Q: What is the target, and where does the minibinder sit on it?

A: It is a DUF4156 domain-containing protein, and the site is a helical surface with a neighbouring loop. Every structure and binding effect described here is predicted by computation, not measured.

Q: The target sequence is: MKTLLLIAAWIPAVALAAPPRCESWPINMGLVHLKNAGMTDPTKLDESKTKAKLIASEKVGKDLYRQIYDITYRERTGNTIEIITSSEASSEECSMSGVDVYVVSRKIIGQ

The 64-residue starting binder is: GKKYFSKVDKSALRLFERKVRKLVRKGKLSKRKAKKAIRLFLRFGDQVSRDNIDFFLERFKNFV

Folding the sequences together gives this model.
Amino acid sequence: MKTLLLIAAWIPAVALAAPPRCESWPINMGLVHLKNAGMTDPTKLDESKTKAKLIASEKVGKDLYRQIYDITYRERTGNTIEIITSSEASSEECSMSGVDVYVVSRKIIGQ
Amino acid sequence: GKKYFSKVDKSALRLFERKVRKLVRKGKLSKRKAKKAIRLFLRFGDQVSRDNIDFFLERFKNFV
Repeated sequence: MKTLLLIAAWIPAVALAAPPRCESWPINMGLVHLKNAGMTDPTKLDESKTKAKLIASEKVGKDLYRQIYDITYRERTGNTIEIITSSEASSEECSMSGVDVYVVSRKIIGQ
Repeated sequence: GKKYFSKVDKSALRLFERKVRKLVRKGKLSKRKAKKAIRLFLRFGDQVSRDNIDFFLERFKNFV
């Protein structure tokens, strides 16, 4: 009878911190930037249809993350504006930097 | 951290503070939230065009 004793060193897995969930900061500053540029009228938006996707979160310091969001705003007409945002967040504060905004597309839906 | 120095024009800051103070007087904004809104404008108001100060205030008076 072979008894194979494998002493597995159970090193507790270091818990990986989930990325900060900070979409509200770039969503709101994205609208500020778009309105500054005359590219949107926020009163025409159906904000319940705003979509934000965290597409990258890179640790750049102690409790500091550079986050890239893909955000689509939708007008009640069905028109959309898609932007990419870059901003920094911590586990405790989403507004660690201003928000850089890059317009990807504007989709105009025929009436 | 690093102290963030605002490049916001002083007249824009005074206008923003006046608008915030008015909301506090009307009971539409707490003093705590007013302080937070002023801090956000001081730090990031250079990303806000002068014509959009009211829009910024409405979006961020209850932020967080």

What does the substitution F55L do?

A: It is predicted to be damaging. Phe55, in the binder's third helix, packs against the target's Leu31, Val32, Lys35 and Pro42. With leucine there is no reliable pose, perhaps because it covers less of that patch.

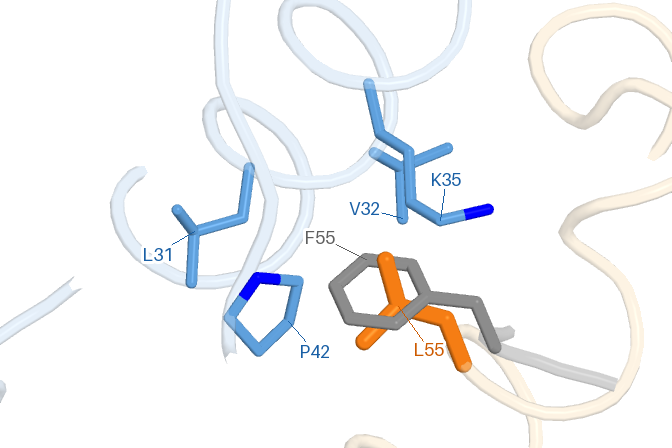
F55L beside target Leu31, Val32, Lys35 and Pro42, with the old side chain gray, the new one orange and target residues blue. Throughout, dashed lines are the polar contacts of just the one model drawn; only those that persist from model to model count as bonds in the text.

Q: And Q47E?

A: That is a predicted loss. From a binder loop, Gln47 touches the target's Met29, His33 and Gly98 and hydrogen-bonds to His33 and the Val99 backbone. The variant's placement is uncertain, but glutamate adds a charge and lacks the amide hydrogen-bond donor, and either could matter.

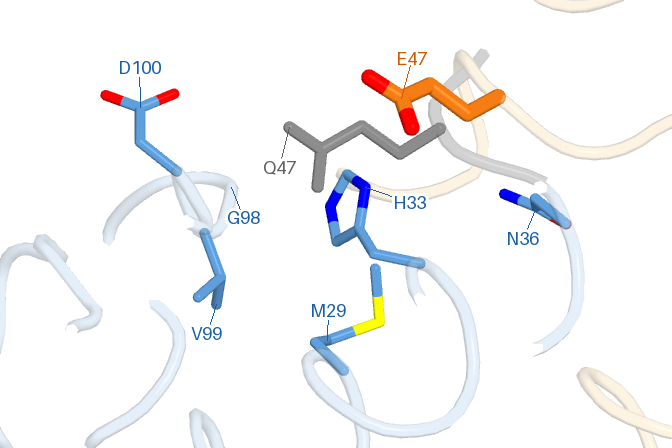
Q47E, laid onto the earlier design's pose, near target Met29, His33, Asn36 and Val99.

Q: What about S49Y, in the same loop?

A: The variant is expected to be a much weaker binder. Ser49 lies against the target's Asn36, hydrogen-bonding through both backbone and side chain. No dependable pose emerges with tyrosine, whose ring is probably too bulky here.

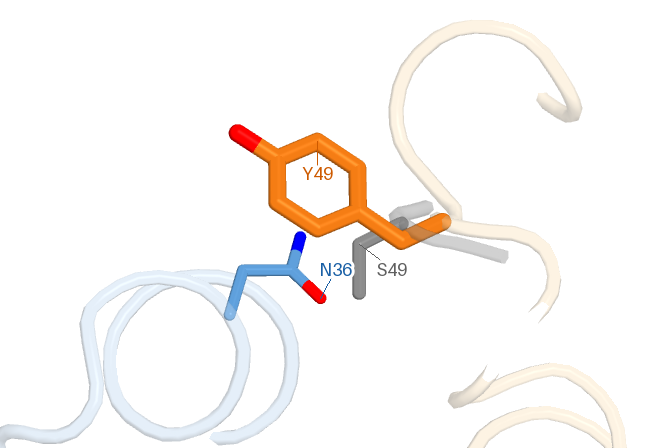
S49Y beside target Asn36.

Q: How does R59K fare?

A: A large loss is predicted. Arg59, in the third helix, hydrogen-bonds to the target's Asn28 and forms a salt bridge with its Glu47. Lysine keeps the charge yet yields no trustworthy pose, suggesting that arginine's reach and branched tip matter.

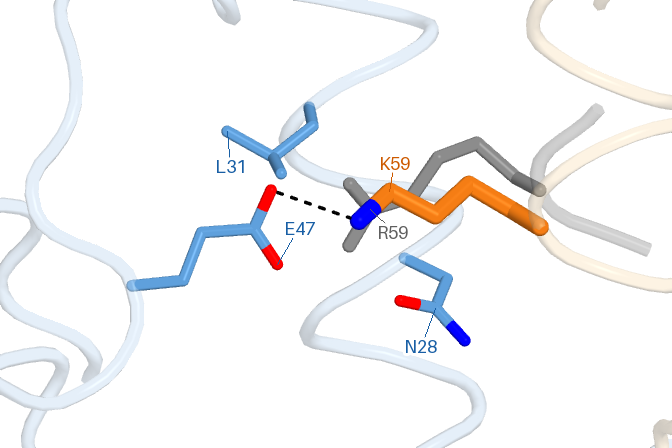
R59K with target Asn28, Leu31 and Glu47.

Q: What happens with L40I/Q47H/F60Y?

A: The combination is predicted to be damaging. Leu40, in the second helix, and Phe60, in the third, both rest on the target's Trp25, with Phe60 also reaching Asn28 and Met29. Histidine may disturb the hydrogen bonds of the binder's Gln47, but the new contacts are unresolved and no single substitution can be blamed.

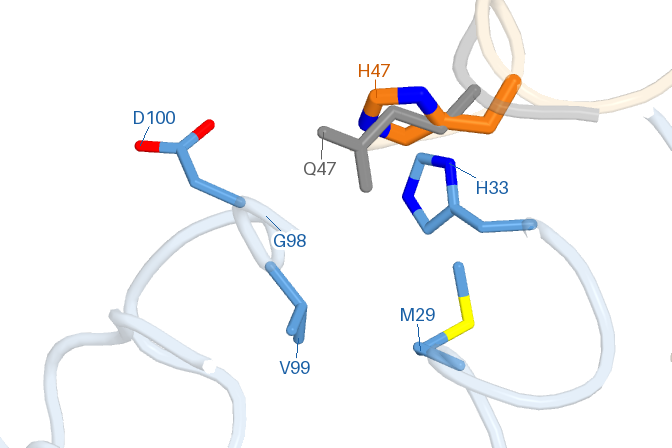
Q47H near target Met29, His33, Gly98 and Val99.

Q: Does R59Q change anything?

A: It is predicted to be strongly damaging. Glutamine is shorter and neutral, so it cannot keep the salt bridge to the target's Glu47, and the variant has no clear placement. Taken with lysine, this suggests the position needs both charge and geometry.

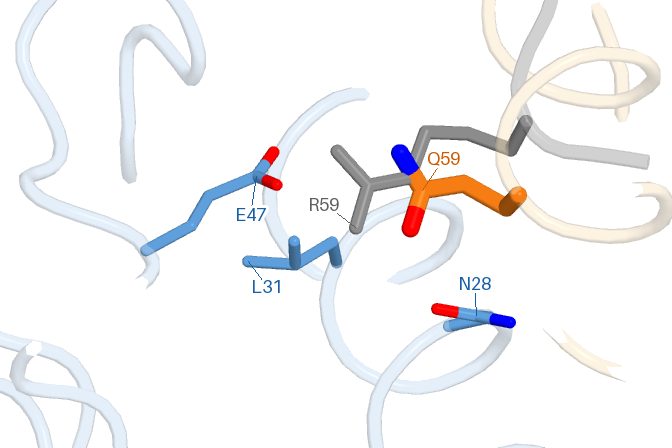
R59Q with target Asn28, Leu31 and Glu47.

Q: What does F55Y do?

A: This step brings a large predicted loss. The ring remains, but the pose becomes unreliable. The added hydroxyl may be crowded or poorly satisfied among the target's Leu31, Val32 and Pro42, where phenylalanine packs.

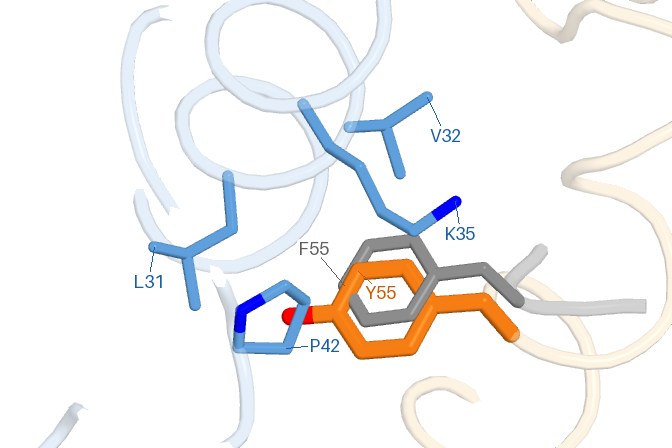
F55Y beside target Leu31, Val32, Lys35 and Pro42.

Q: How about Q47A?

A: This is expected to be a far weaker binder. Alanine cannot make glutamine's side-chain hydrogen bonds to the target's His33 and Val99 backbone, and no convincing pose remains. Glutamine seems valuable for linking the target's helix and loop.

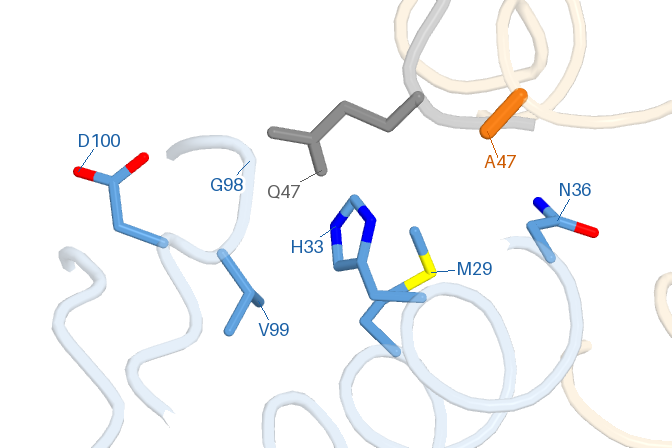
Q47A near target Met29, His33, Asn36 and Val99.

Q: And F56L?

A: A loss is predicted. Phe56, in the third helix, leans on the target's Met29, and aromatic rings often pair well with methionine. The leucine variant cannot be placed with confidence, so being hydrophobic may not suffice.

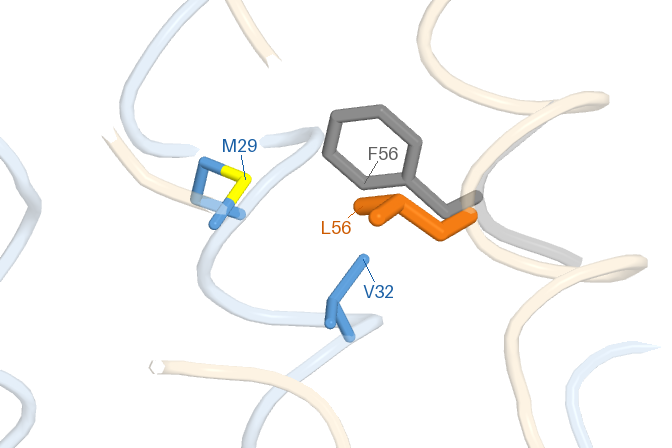
F56L beside target Met29 and Val32.

Q: What comes of S49G?

A: It is predicted to be tolerated, with essentially no change, so the starting design remains the current lead. Glycine gives up serine's contacts with the target's Asn36, while the binder's Val48 gains a backbone hydrogen bond to that residue, which may compensate.

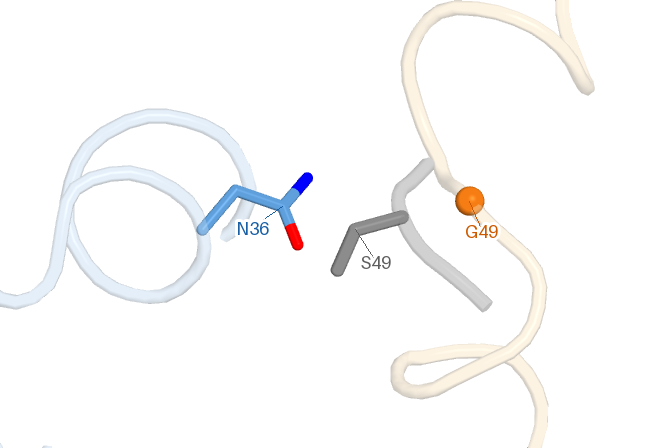
S49G beside target Asn36.

Q: What about S49A?

A: It is predicted to be advantageous and becomes the current lead. Alanine keeps the backbone hydrogen bond and packing with the target's Asn36, dropping only the hydroxyl's bond. A methyl group apparently suits a spot where tyrosine is too large and glycine makes no lasting contact.

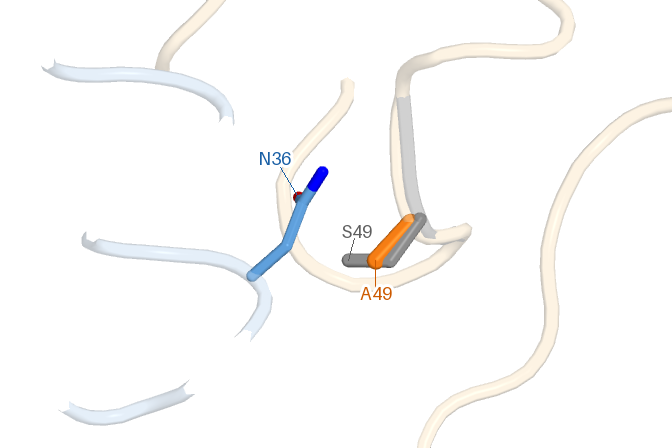
S49A beside target Asn36.

Q: How does L40N/F56H/F60I compare with the current lead?

A: The predicted loss is large. Polar side chains replace Leu40 and Phe56, which pack on the target's Trp25 and Met29 respectively, and Phe60 loses its ring. Poorer hydrophobic packing is plausible, but the pose is uncertain and the effects cannot be separated.

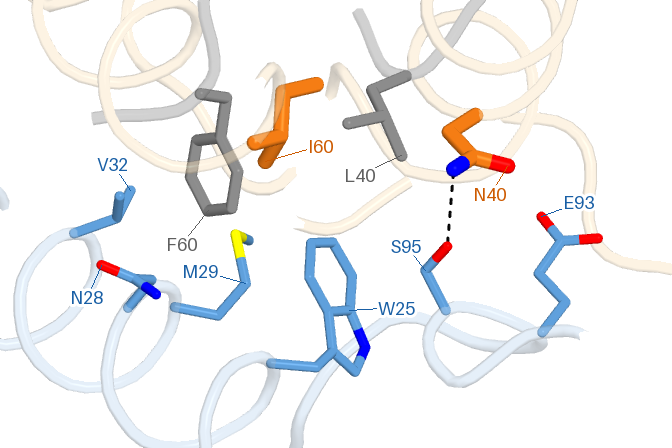
F60I and L40N near target Trp25, Asn28, Met29 and Glu93.

Q: And N52S/F60V/F63M, all in the third helix?

A: This is expected to be a stronger binder, and all three are carried forward. Ser52 keeps asparagine's hydrogen bonds to the target's Lys35 and Asn36, though not its packing on Lys35. Val60 only grazes the target's Trp25 and leaves Asn28 and Met29, while Met63 stays on Trp25 and trades Ser24 for Asn28.

Elsewhere, the binder's Asp51 gains a backbone hydrogen bond to the target's Lys35, Phe56 reaches Val32, and Arg59 packs against Asn28. Smaller side chains may let the helix settle closer, but the credit belongs to the set.

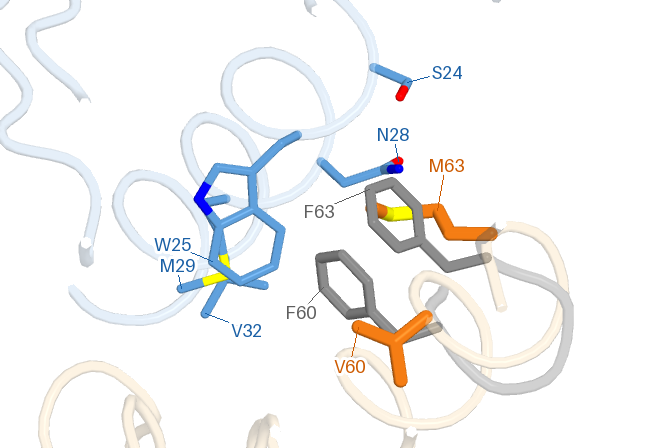
F63M and F60V near target Ser24, Trp25, Asn28 and Met29.

Q: What does F56Q do?

A: It is predicted to be severely damaging. In the current lead, Phe56 covers the target's Met29 and Val32. Glutamine leaves no credible pose, presumably because a polar amide suits this greasy patch poorly.

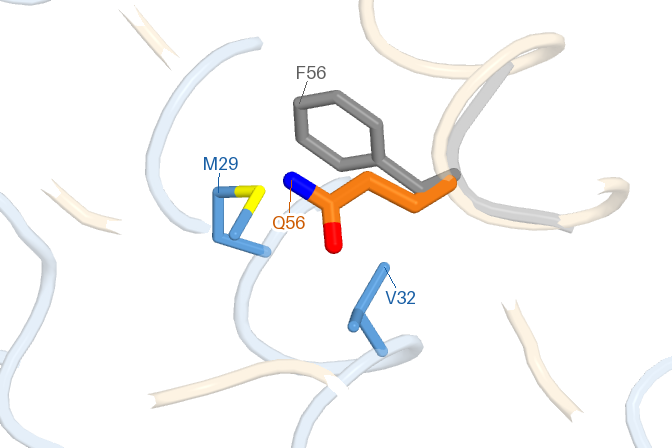
F56Q beside target Met29 and Val32.

Q: What about L15E, in the first helix?

A: It gives a predicted gain and joins the current lead. Neither leucine nor glutamate is in regular contact with the target. The binder's Arg43 loses its salt bridge to the target's Glu93, and Gln47 stops packing on Met29, so the contacts do not explain the gain.

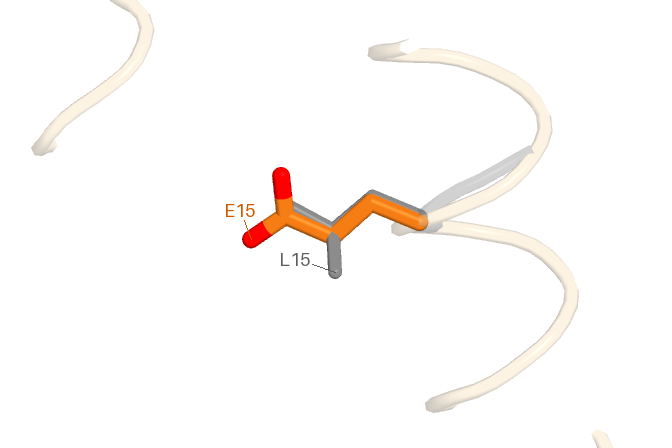
L15E, with no target residue close enough to be drawn.

Q: How does V48E fare?

A: A large loss is predicted, and the current lead stays. Val48, in the binder's loop, only brushes the target's Val32 and Asn36. Glutamate packs on Met29 and hydrogen-bonds to His33 and the Val99 backbone, while the binder's Gln47 loses its contacts with His33 and Asn36. Glu48 seems to displace its neighbour. New contacts from the binder's Arg39 to the target's Glu93, and from Arg59 to Val32, apparently do not compensate.

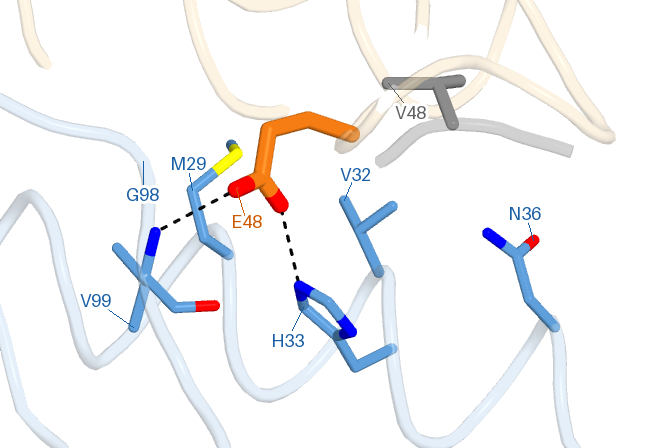
V48E near target Met29, Val32, His33 and Val99.

Q: Which design is best overall?

A: The one carrying L15E/S49A/N52S/F60V/F63M, which has a confidently modelled interface and is expected to be a much stronger binder than the start. Its sequence is: GKKYFSKVDKSALREFERKVRKLVRKGKLSKRKAKKAIRLFLRFGDQVARDSIDFFLERVKNMV

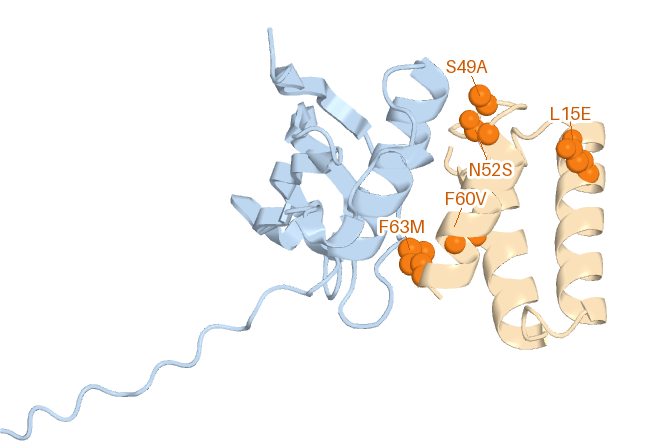
The final complex, with the target pale blue, the binder pale orange and side chains that differ from the start as orange spheres.

Q: What does this target want from a binder?

A: The predictions favor phenylalanine at binder positions 55 and 56, over the target's hydrophobic surface around Met29, Leu31 and Val32. They favor Gln47 linking the target's His33 and Val99 backbone, and Arg59 engaging its Asn28 and Glu47. Position 49 does best with a small alanine against the target's Asn36.

Ser52, Val60 and Met63 are favored as a set, and Glu15 for no evident interface reason. The binder's Leu40 and Phe44 cover the target's Trp25, though neither is tested alone.

The predictions argue against bulk at 49, glutamate at 48, and smaller or more polar side chains at 55 and 56. Even conservative substitutions at binder positions 47, 55 and 59 bring predicted losses.